Interviewer: How does a minibinder cover an exposed strip of leucine and methionine side chains while satisfying the charged and polar groups around it? That is the problem posed by this largely helical site on a phage tail protein from Desulfovibrionaceae.

The target sequence, possibly one domain of the protein: MKRYFSPETKSFYIEGVGSIPADAVPVTLEQHIEMQSAKENGKIIQSDENGKPVAVEPPPEPEPEPPTYEELRQTAILEKWPMAAQLEALTEAAEDPARPEKMNQLLADVQEVKAKYPKPEGE

The starting three-helix binder: QLFKKILKKMKLSKKEKKKLKKEIKKAMKALIKIIKRKAKKKGASGMSKEELEDLKDFYDWFKNMYNYLKSLL

In silico complex, binder last:
Amino acid sequence: MKRYFSPETKSFYIEGVGSIPADAVPVTLEQHIEMQSAKENGKIIQSDENGKPVAVEPPPEPEPEPPTYEELRQTAILEKWPMAAQLEALTEAAEDPARPEKMNQLLADVQEVKAKYPKPEGE
Amino acid sequence: QLFKKILKKMKLSKKEKKKLKKEIKKAMKALIKIIKRKAKKKGASGMSKEELEDLKDFYDWFKNMYNYLKSLL
């Protein structure tokens, strides 16, 4: 069974299984298995200068910036009040007659979150 | 923005994004009704400054989500 590697897509293709990109180069079954094993071990597949697959360590992820007070607030709110729960609370509070109990709890929880993650001075 | 990060993590299909946009519009309409209803009340039973700010923050949050989803669809 003939196998190919596309340097552009960095993917493997098998003759008779879908379309094979025009830039694809032939590879052996052994090469394909080796690359798949490397992928399963957390490596990423790149193309070398000759168009052949190579497995490399993934680049280090950039260090995440610390979350802002706004991100901490919204994350904490969404953890307790997913979007569907927020919609339900607001919908009930907008009814005639109003059922405001969930919205009142949501607003109280928002104030608690704001107190936990206050706006930094000097911003 | 924070909303873009949240939406990416949810990994929603196009159909799911359309449903979310519709539900966000419902939340915005509900908020307008709530604010108008509370604005009719006066004195101590009316809306506090903090409550008004929280309701405005919710509206802006949903409005930003709605506009972003609209731009994708």

Designer: Greasy surfaces favor burial, while polar groups need partners to replace the water they lose. All structures and outcomes here are computed, with no experimental confirmation. The residues I name from 68 upward are the target's, and lower numbers are the binder's.

Interviewer: Each round starts from the baseline, the best design so far. What does Leu55Gln do in helix 3?

Designer: It is predicted to diminish binding sharply. Leu55 only grazes target Met103 and Leu107, yet with glutamine the binder cannot be placed reliably. A polar amide may suit this greasy spot poorly, or disturb the binder's own packing.

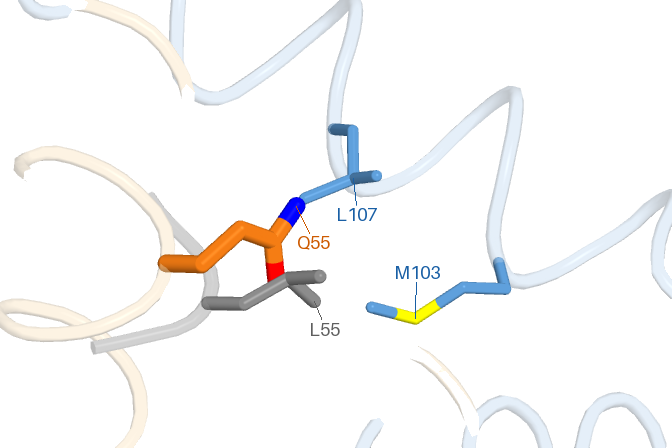
Leu55Gln near target Met103 and Leu107, with the old side chain gray, the new one orange and target residues blue. Only one of the repeated predictions is pictured each time, with dashes for its possible hydrogen bonds; some don't hold up in repeat predictions, and the text doesn't count them.

Interviewer: What about Leu2Ser + Phe58Gln?

Designer: That design is far less likely to bind, by the model. Leu2 in helix 1 rests against target Glu71 and Gln74, and Phe58 in helix 3 against Leu106, Leu107 and Val110. With both polar, no dependable arrangement emerges, and either loss could be responsible.

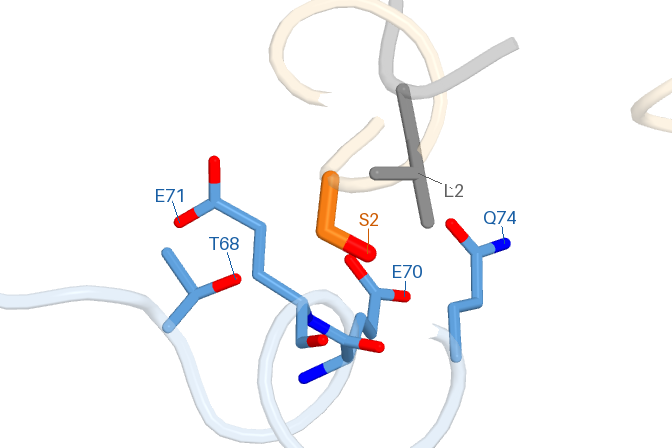
Leu2Ser beside target Thr68, Glu70, Glu71 and Gln74.

Interviewer: And Glu23Leu, in helix 2?

Designer: The predicted effect is negative. Glutamate lies against target Leu87, whereas leucine hardly reaches it, so the greasier side chain brings no better packing. A new contact between binder Trp61 and target Met83 does not compensate.

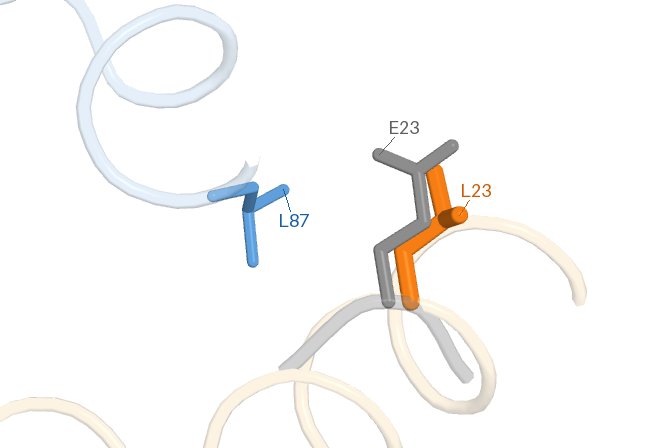
Glu23Leu next to target Leu87.

Interviewer: How does Leu2Phe + Ala27Gly fare?

Designer: It is predicted to boost binding and becomes the baseline. Phe2 keeps the contacts with target Glu71 and Gln74, and position 27 in helix 2 still skims Leu87 and Leu90. Elsewhere, binder Met10 and Ile24 meet Met83, and Trp61 meets Leu78, while Lys5 loses its salt bridge to Glu71 and Glu23 eases off Leu87. Better hydrophobic seating may explain the gain, but neither change is isolated.

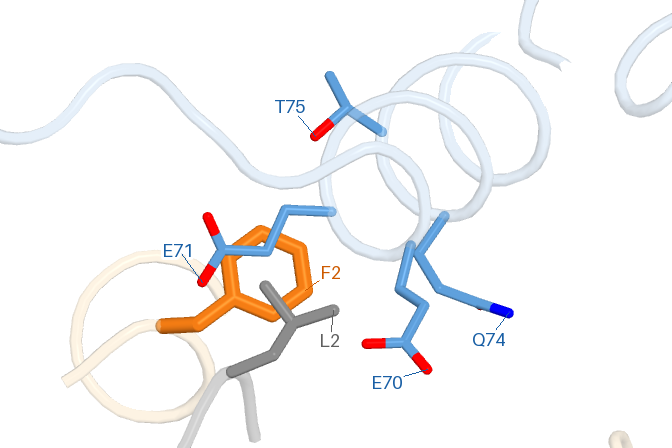
Leu2Phe with target Glu70, Glu71, Gln74 and Thr75.

Interviewer: What happens with Phe62His, in helix 3?

Designer: It is predicted to destabilize the complex greatly. Phenylalanine covers target Met83, Leu87 and Leu90. Histidine trades that for a hydrogen bond to Gln86, and binder Phe58 shifts from Leu107 and Val110 toward Gln86 and Leu90. The bond apparently cannot repay the lost burial.

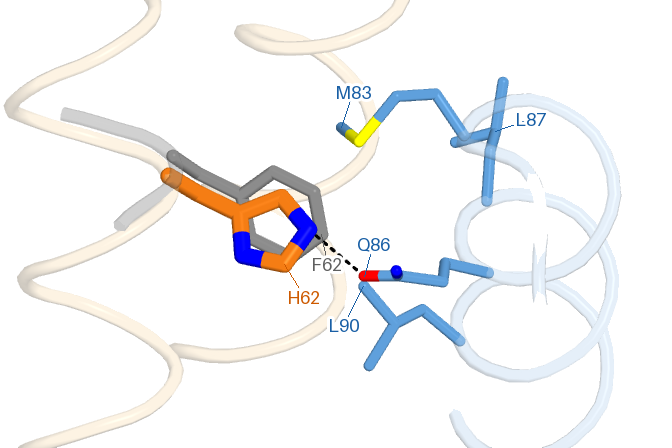
Phe62His among target Met83, Gln86, Leu87 and Leu90.

Interviewer: And Phe2Leu + Leu55Ala?

Designer: The pair is computed to be very unfavorable. In the baseline, Phe2 meets target Glu71 and Gln74 and Leu55 meets Leu107, but the variant has no trustworthy placement. Since the starting design accommodates Leu2, shortening Leu55 is the likelier cause.

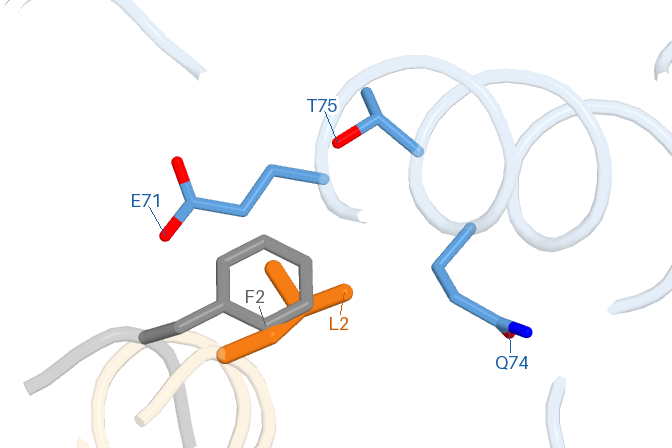
Phe2Leu beside target Glu71, Gln74 and Thr75.

Interviewer: What comes of Ile24Val + Glu51Met?

Designer: Predicted binding is about level, so the baseline stays. Met51 in helix 3 settles against target Leu107, which glutamate only brushes. However, the shorter Val24 in helix 2 loosens its hold on Met83, and binder Met10 loses that contact. Gain and loss may cancel.

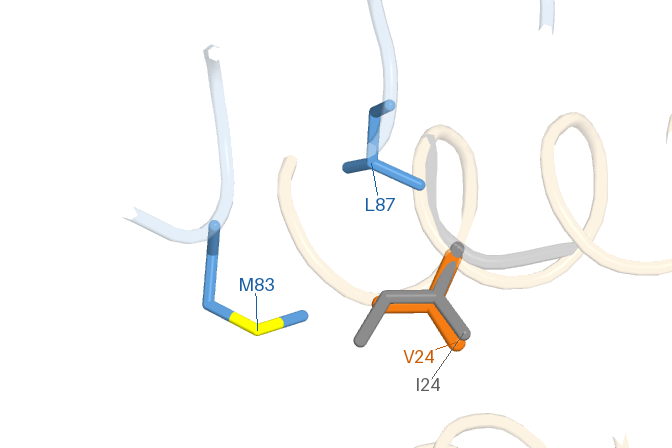
Ile24Val near target Met83 and Leu87.

Interviewer: What about Ala39Met, in helix 2?

Designer: The predicted effect is strongly negative. Ala39 has no lasting contact with the target, and the variant's position is uncertain, so contacts don't explain this. The extra bulk might disrupt the binder's fold.

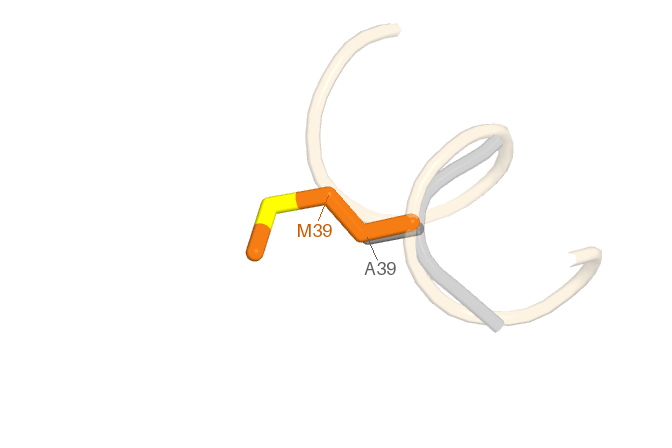
Ala39Met laid onto the earlier design's pose, with no target residue close enough to draw.

Interviewer: And Phe3Met + Phe58Leu?

Designer: This design is more likely to bind, by the model, and both changes carry forward. Position 3 in helix 1 makes no steady target contact either way. Leu58 lies on Leu90 instead of Leu106, Leu107 and Val110, while binder Phe62 gains Gln86 and Met65 gains Met83. The smaller side chain may let helix 3 settle better, though Met3 could contribute indirectly.

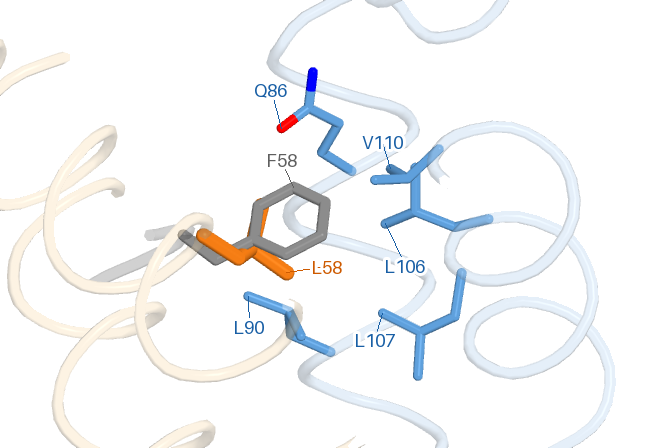
Phe58Leu with target Gln86, Leu90, Leu106, Leu107 and Val110.

Interviewer: What does Phe2Lys + Glu23Leu do?

Designer: It is predicted to diminish binding greatly. Lys2 gains a salt bridge to target Glu70 but leaves Gln74. Leu23 now presses on Leu87, while binder Met10 loses Met83. The lost packing may outweigh the gains, and since Glu23Leu alone is unfavorable earlier, lysine cannot simply take the blame.

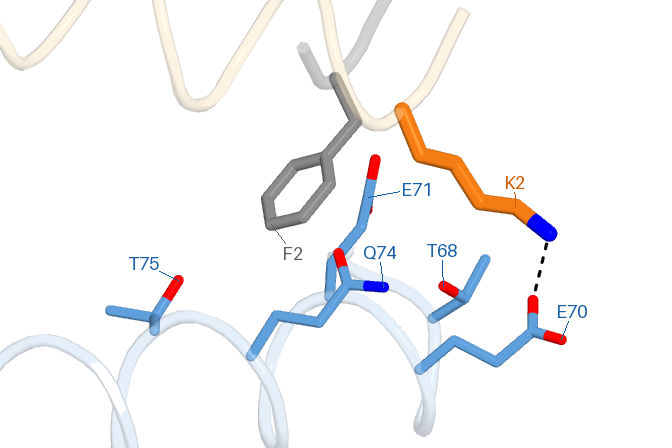
Phe2Lys near target Thr68, Glu70, Glu71, Gln74 and Thr75.

Interviewer: How about Ile24Leu + Trp61Lys?

Designer: The predicted effect is roughly neutral, and neither is kept. Trp61 in helix 3 covers target Gln74, Leu78 and Met83, whereas lysine hydrogen-bonds to Gln74 and Gln86. Binder Met3 also reaches Gln74. These gains may offset the losses, which include packing on Met83 from positions 10 and 24.

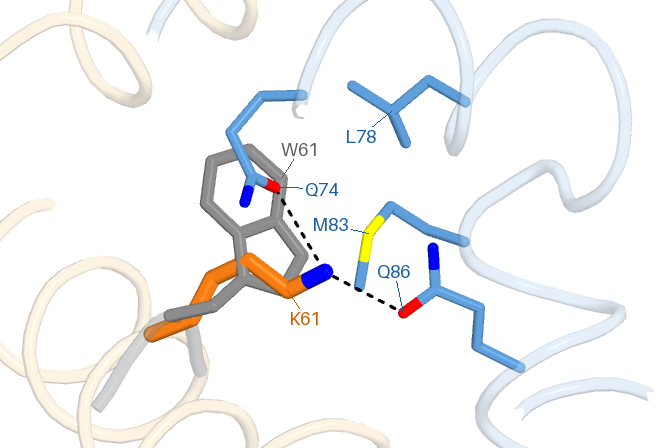
Trp61Lys among target Gln74, Leu78, Met83 and Gln86.

Interviewer: And Trp61Phe?

Designer: It is predicted to stabilize the complex and joins the baseline. The smaller ring still covers target Gln74, Leu78 and Met83. Binder Glu53 replaces Asp57 in a salt bridge with Lys114, and Asp54 gains Val110, although Ile24 eases off Met83 and Phe62 off Leu90. Phenylalanine may fill the same space while letting the helix sit more comfortably.

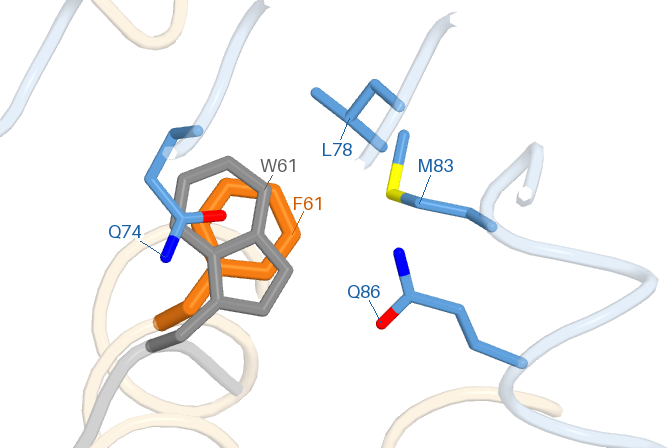
Trp61Phe among target Gln74, Leu78, Met83 and Gln86.

Interviewer: What about Glu50Leu + Glu53Met, on the same helix?

Designer: Computed binding hardly moves, and the baseline stands. Leu50 lies against target Gln111 as glutamate does. Met53 gives up the salt bridge to Lys114, but binder Asp57 resumes its own, suggesting that neighboring acids can cover for each other.

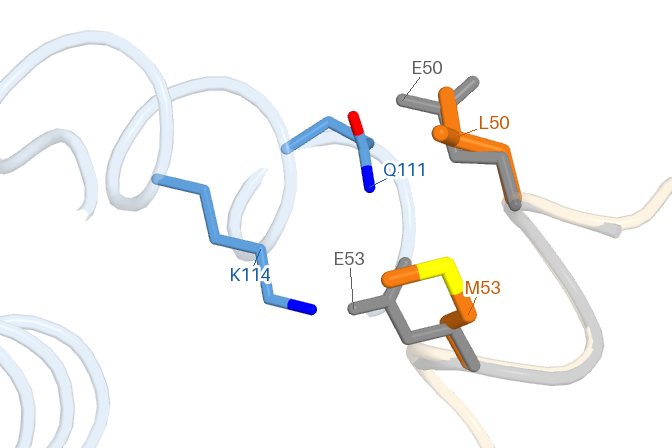
Glu50Leu + Glu53Met beside target Gln111 and Lys114.

Interviewer: How does Gly27Ser + Leu58Phe turn out?

Designer: It is computed to be unfavorable. Ser27, like glycine, only skims the target. Phe58 regains Leu106, Leu107 and Val110, where Leu58 now makes just light contacts, but binder Phe61 loses Leu78 and Asp54 loses Val110. The larger ring may gain its contacts at its neighbors' expense, though serine could also matter.

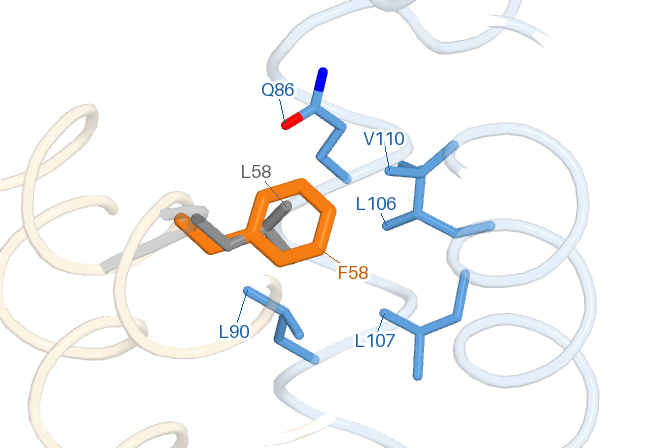
Leu58Phe with target Gln86, Leu90, Leu106, Leu107 and Val110.

Interviewer: And Ile24Ala?

Designer: The design is less likely to bind, by the model. Ile24 lightly touches target Met83 and Leu87, and alanine reaches neither. Despite some new contacts elsewhere, binder Ile6 loses Leu78, Met10 loses Met83, and Lys33 loses its bridge to Asp96. Valine and leucine are tolerated in earlier pairs, so some bulk here may support the surrounding packing.

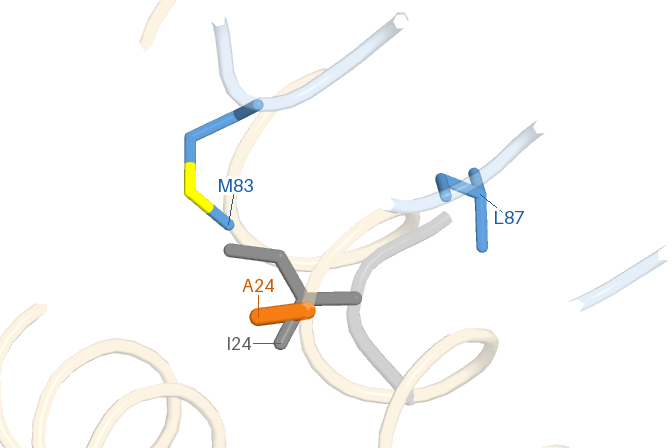
Ile24Ala near target Met83 and Leu87.

Interviewer: What follows from Ala30Val + Arg37Ala, both in helix 2?

Designer: They are predicted to destabilize the complex severely. Val30 keeps alanine's contact with target Leu90. Removing Arg37 erases hydrogen bonds to the backbone of Ala93, Ala94 and Glu95, plus a salt bridge to Asp96, and binder Lys33 also lets go of Ala94. Losing this network at the end of a target helix is the likelier cause, though it isn't isolated.

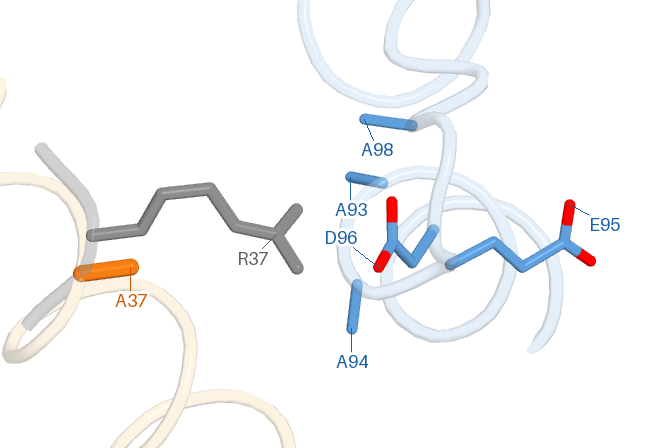
Arg37Ala by target Ala93, Ala94, Glu95, Asp96 and Ala98.

Interviewer: What does Phe2Gln do?

Designer: Predicted binding is essentially unchanged, so Phe2 stays. Glutamine keeps the contact with target Glu71 and drops Gln74. This polar edge apparently does not require an aromatic ring.

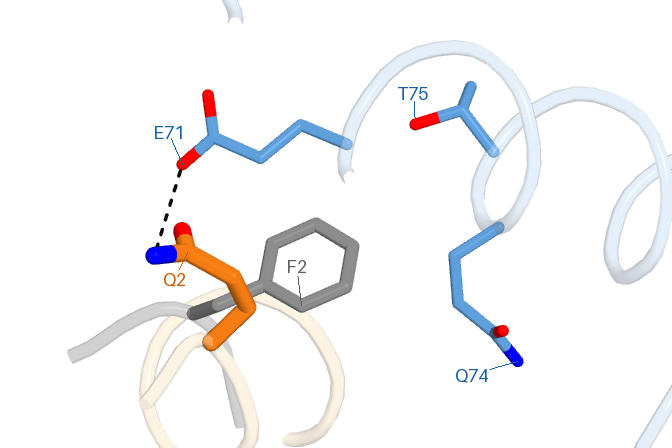
Phe2Gln beside target Glu71, Gln74 and Thr75.

Interviewer: And Leu20Ala + Ala30Glu, in helix 2?

Designer: The predicted effect is heavily negative. Ala20 loses leucine's light touch on target Met83 and Leu87. Glu30 extends beyond Leu90 to Thr91 and Ala94, while binder Lys33 loses its backbone bond to Ala94, and Ile6 and Met10 leave Leu78 and Met83. A charge against Leu90 may be costly, as may the space Leu20 vacates.

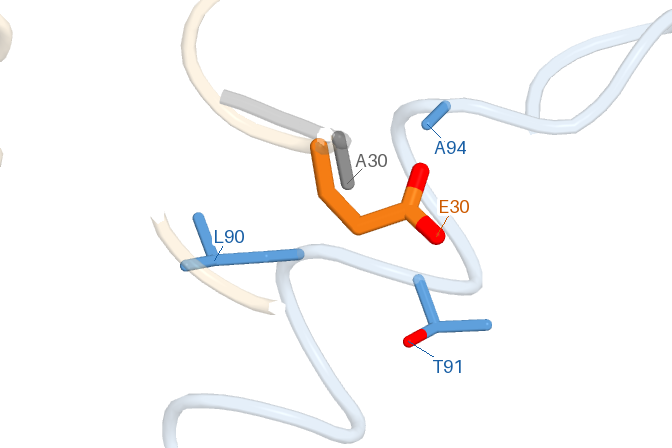
Ala30Glu with target Leu90, Thr91 and Ala94.

Interviewer: What about Arg37Lys + Phe61His?

Designer: The pair is predicted to diminish binding steeply. No reliable complex emerges, so the new contacts are unknown. Lysine keeps the charge but lacks arginine's spread of hydrogen-bond donors for the target backbone, and histidine is more polar than the ring covering Leu78 and Met83. Either could account for it.

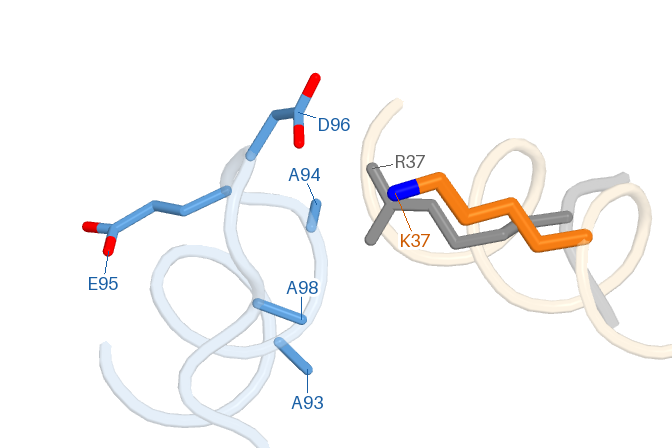
Arg37Lys by target Ala93, Ala94, Glu95, Asp96 and Ala98.

Interviewer: Which design comes out best overall?

Designer: The one carrying Leu2Phe + Phe3Met + Ala27Gly + Phe58Leu + Trp61Phe. By the model, it is far more likely to bind than the start, and its interface is confidently predicted.

Its sequence: QFMKKILKKMKLSKKEKKKLKKEIKKGMKALIKIIKRKAKKKGASGMSKEELEDLKDLYDFFKNMYNYLKSLL

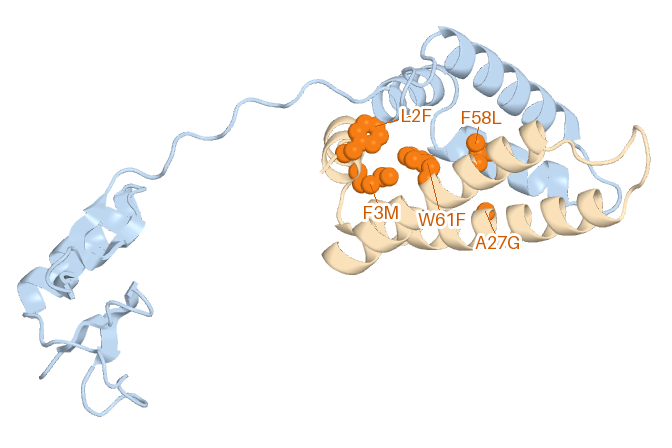
The final complex, with the target pale blue, the binder pale orange and side chains that differ from the start as orange spheres.

Interviewer: So what does this target want from a binder?

Designer: The predictions favor a hydrophobic center of well-fitted side chains. Binder Phe61 and Phe62 cover target Leu78, Met83 and Leu87, and Leu55 meets Leu107. Ile6, Met10, Leu31, Ile34 and Met65 add packing, though none is varied. Bigger is not always better: phenylalanine is favored over tryptophan at 61 and, in paired changes, leucine over phenylalanine at 58.

At the edges, they favor Arg37 and Lys33 bonding to the target backbone around Ala94 and pairing with Asp96, and acids such as Asp54 facing Lys114. Binder positions 2, 50, 51 and 53 allow some latitude.

They argue against glutamine at 55, histidine at 62, leucine at 23, alanine at 24 and methionine at 39. Less certainly, since the changes come in pairs, they also disfavor replacing Arg37, shrinking Leu55, making position 58 polar or putting an acid at 30.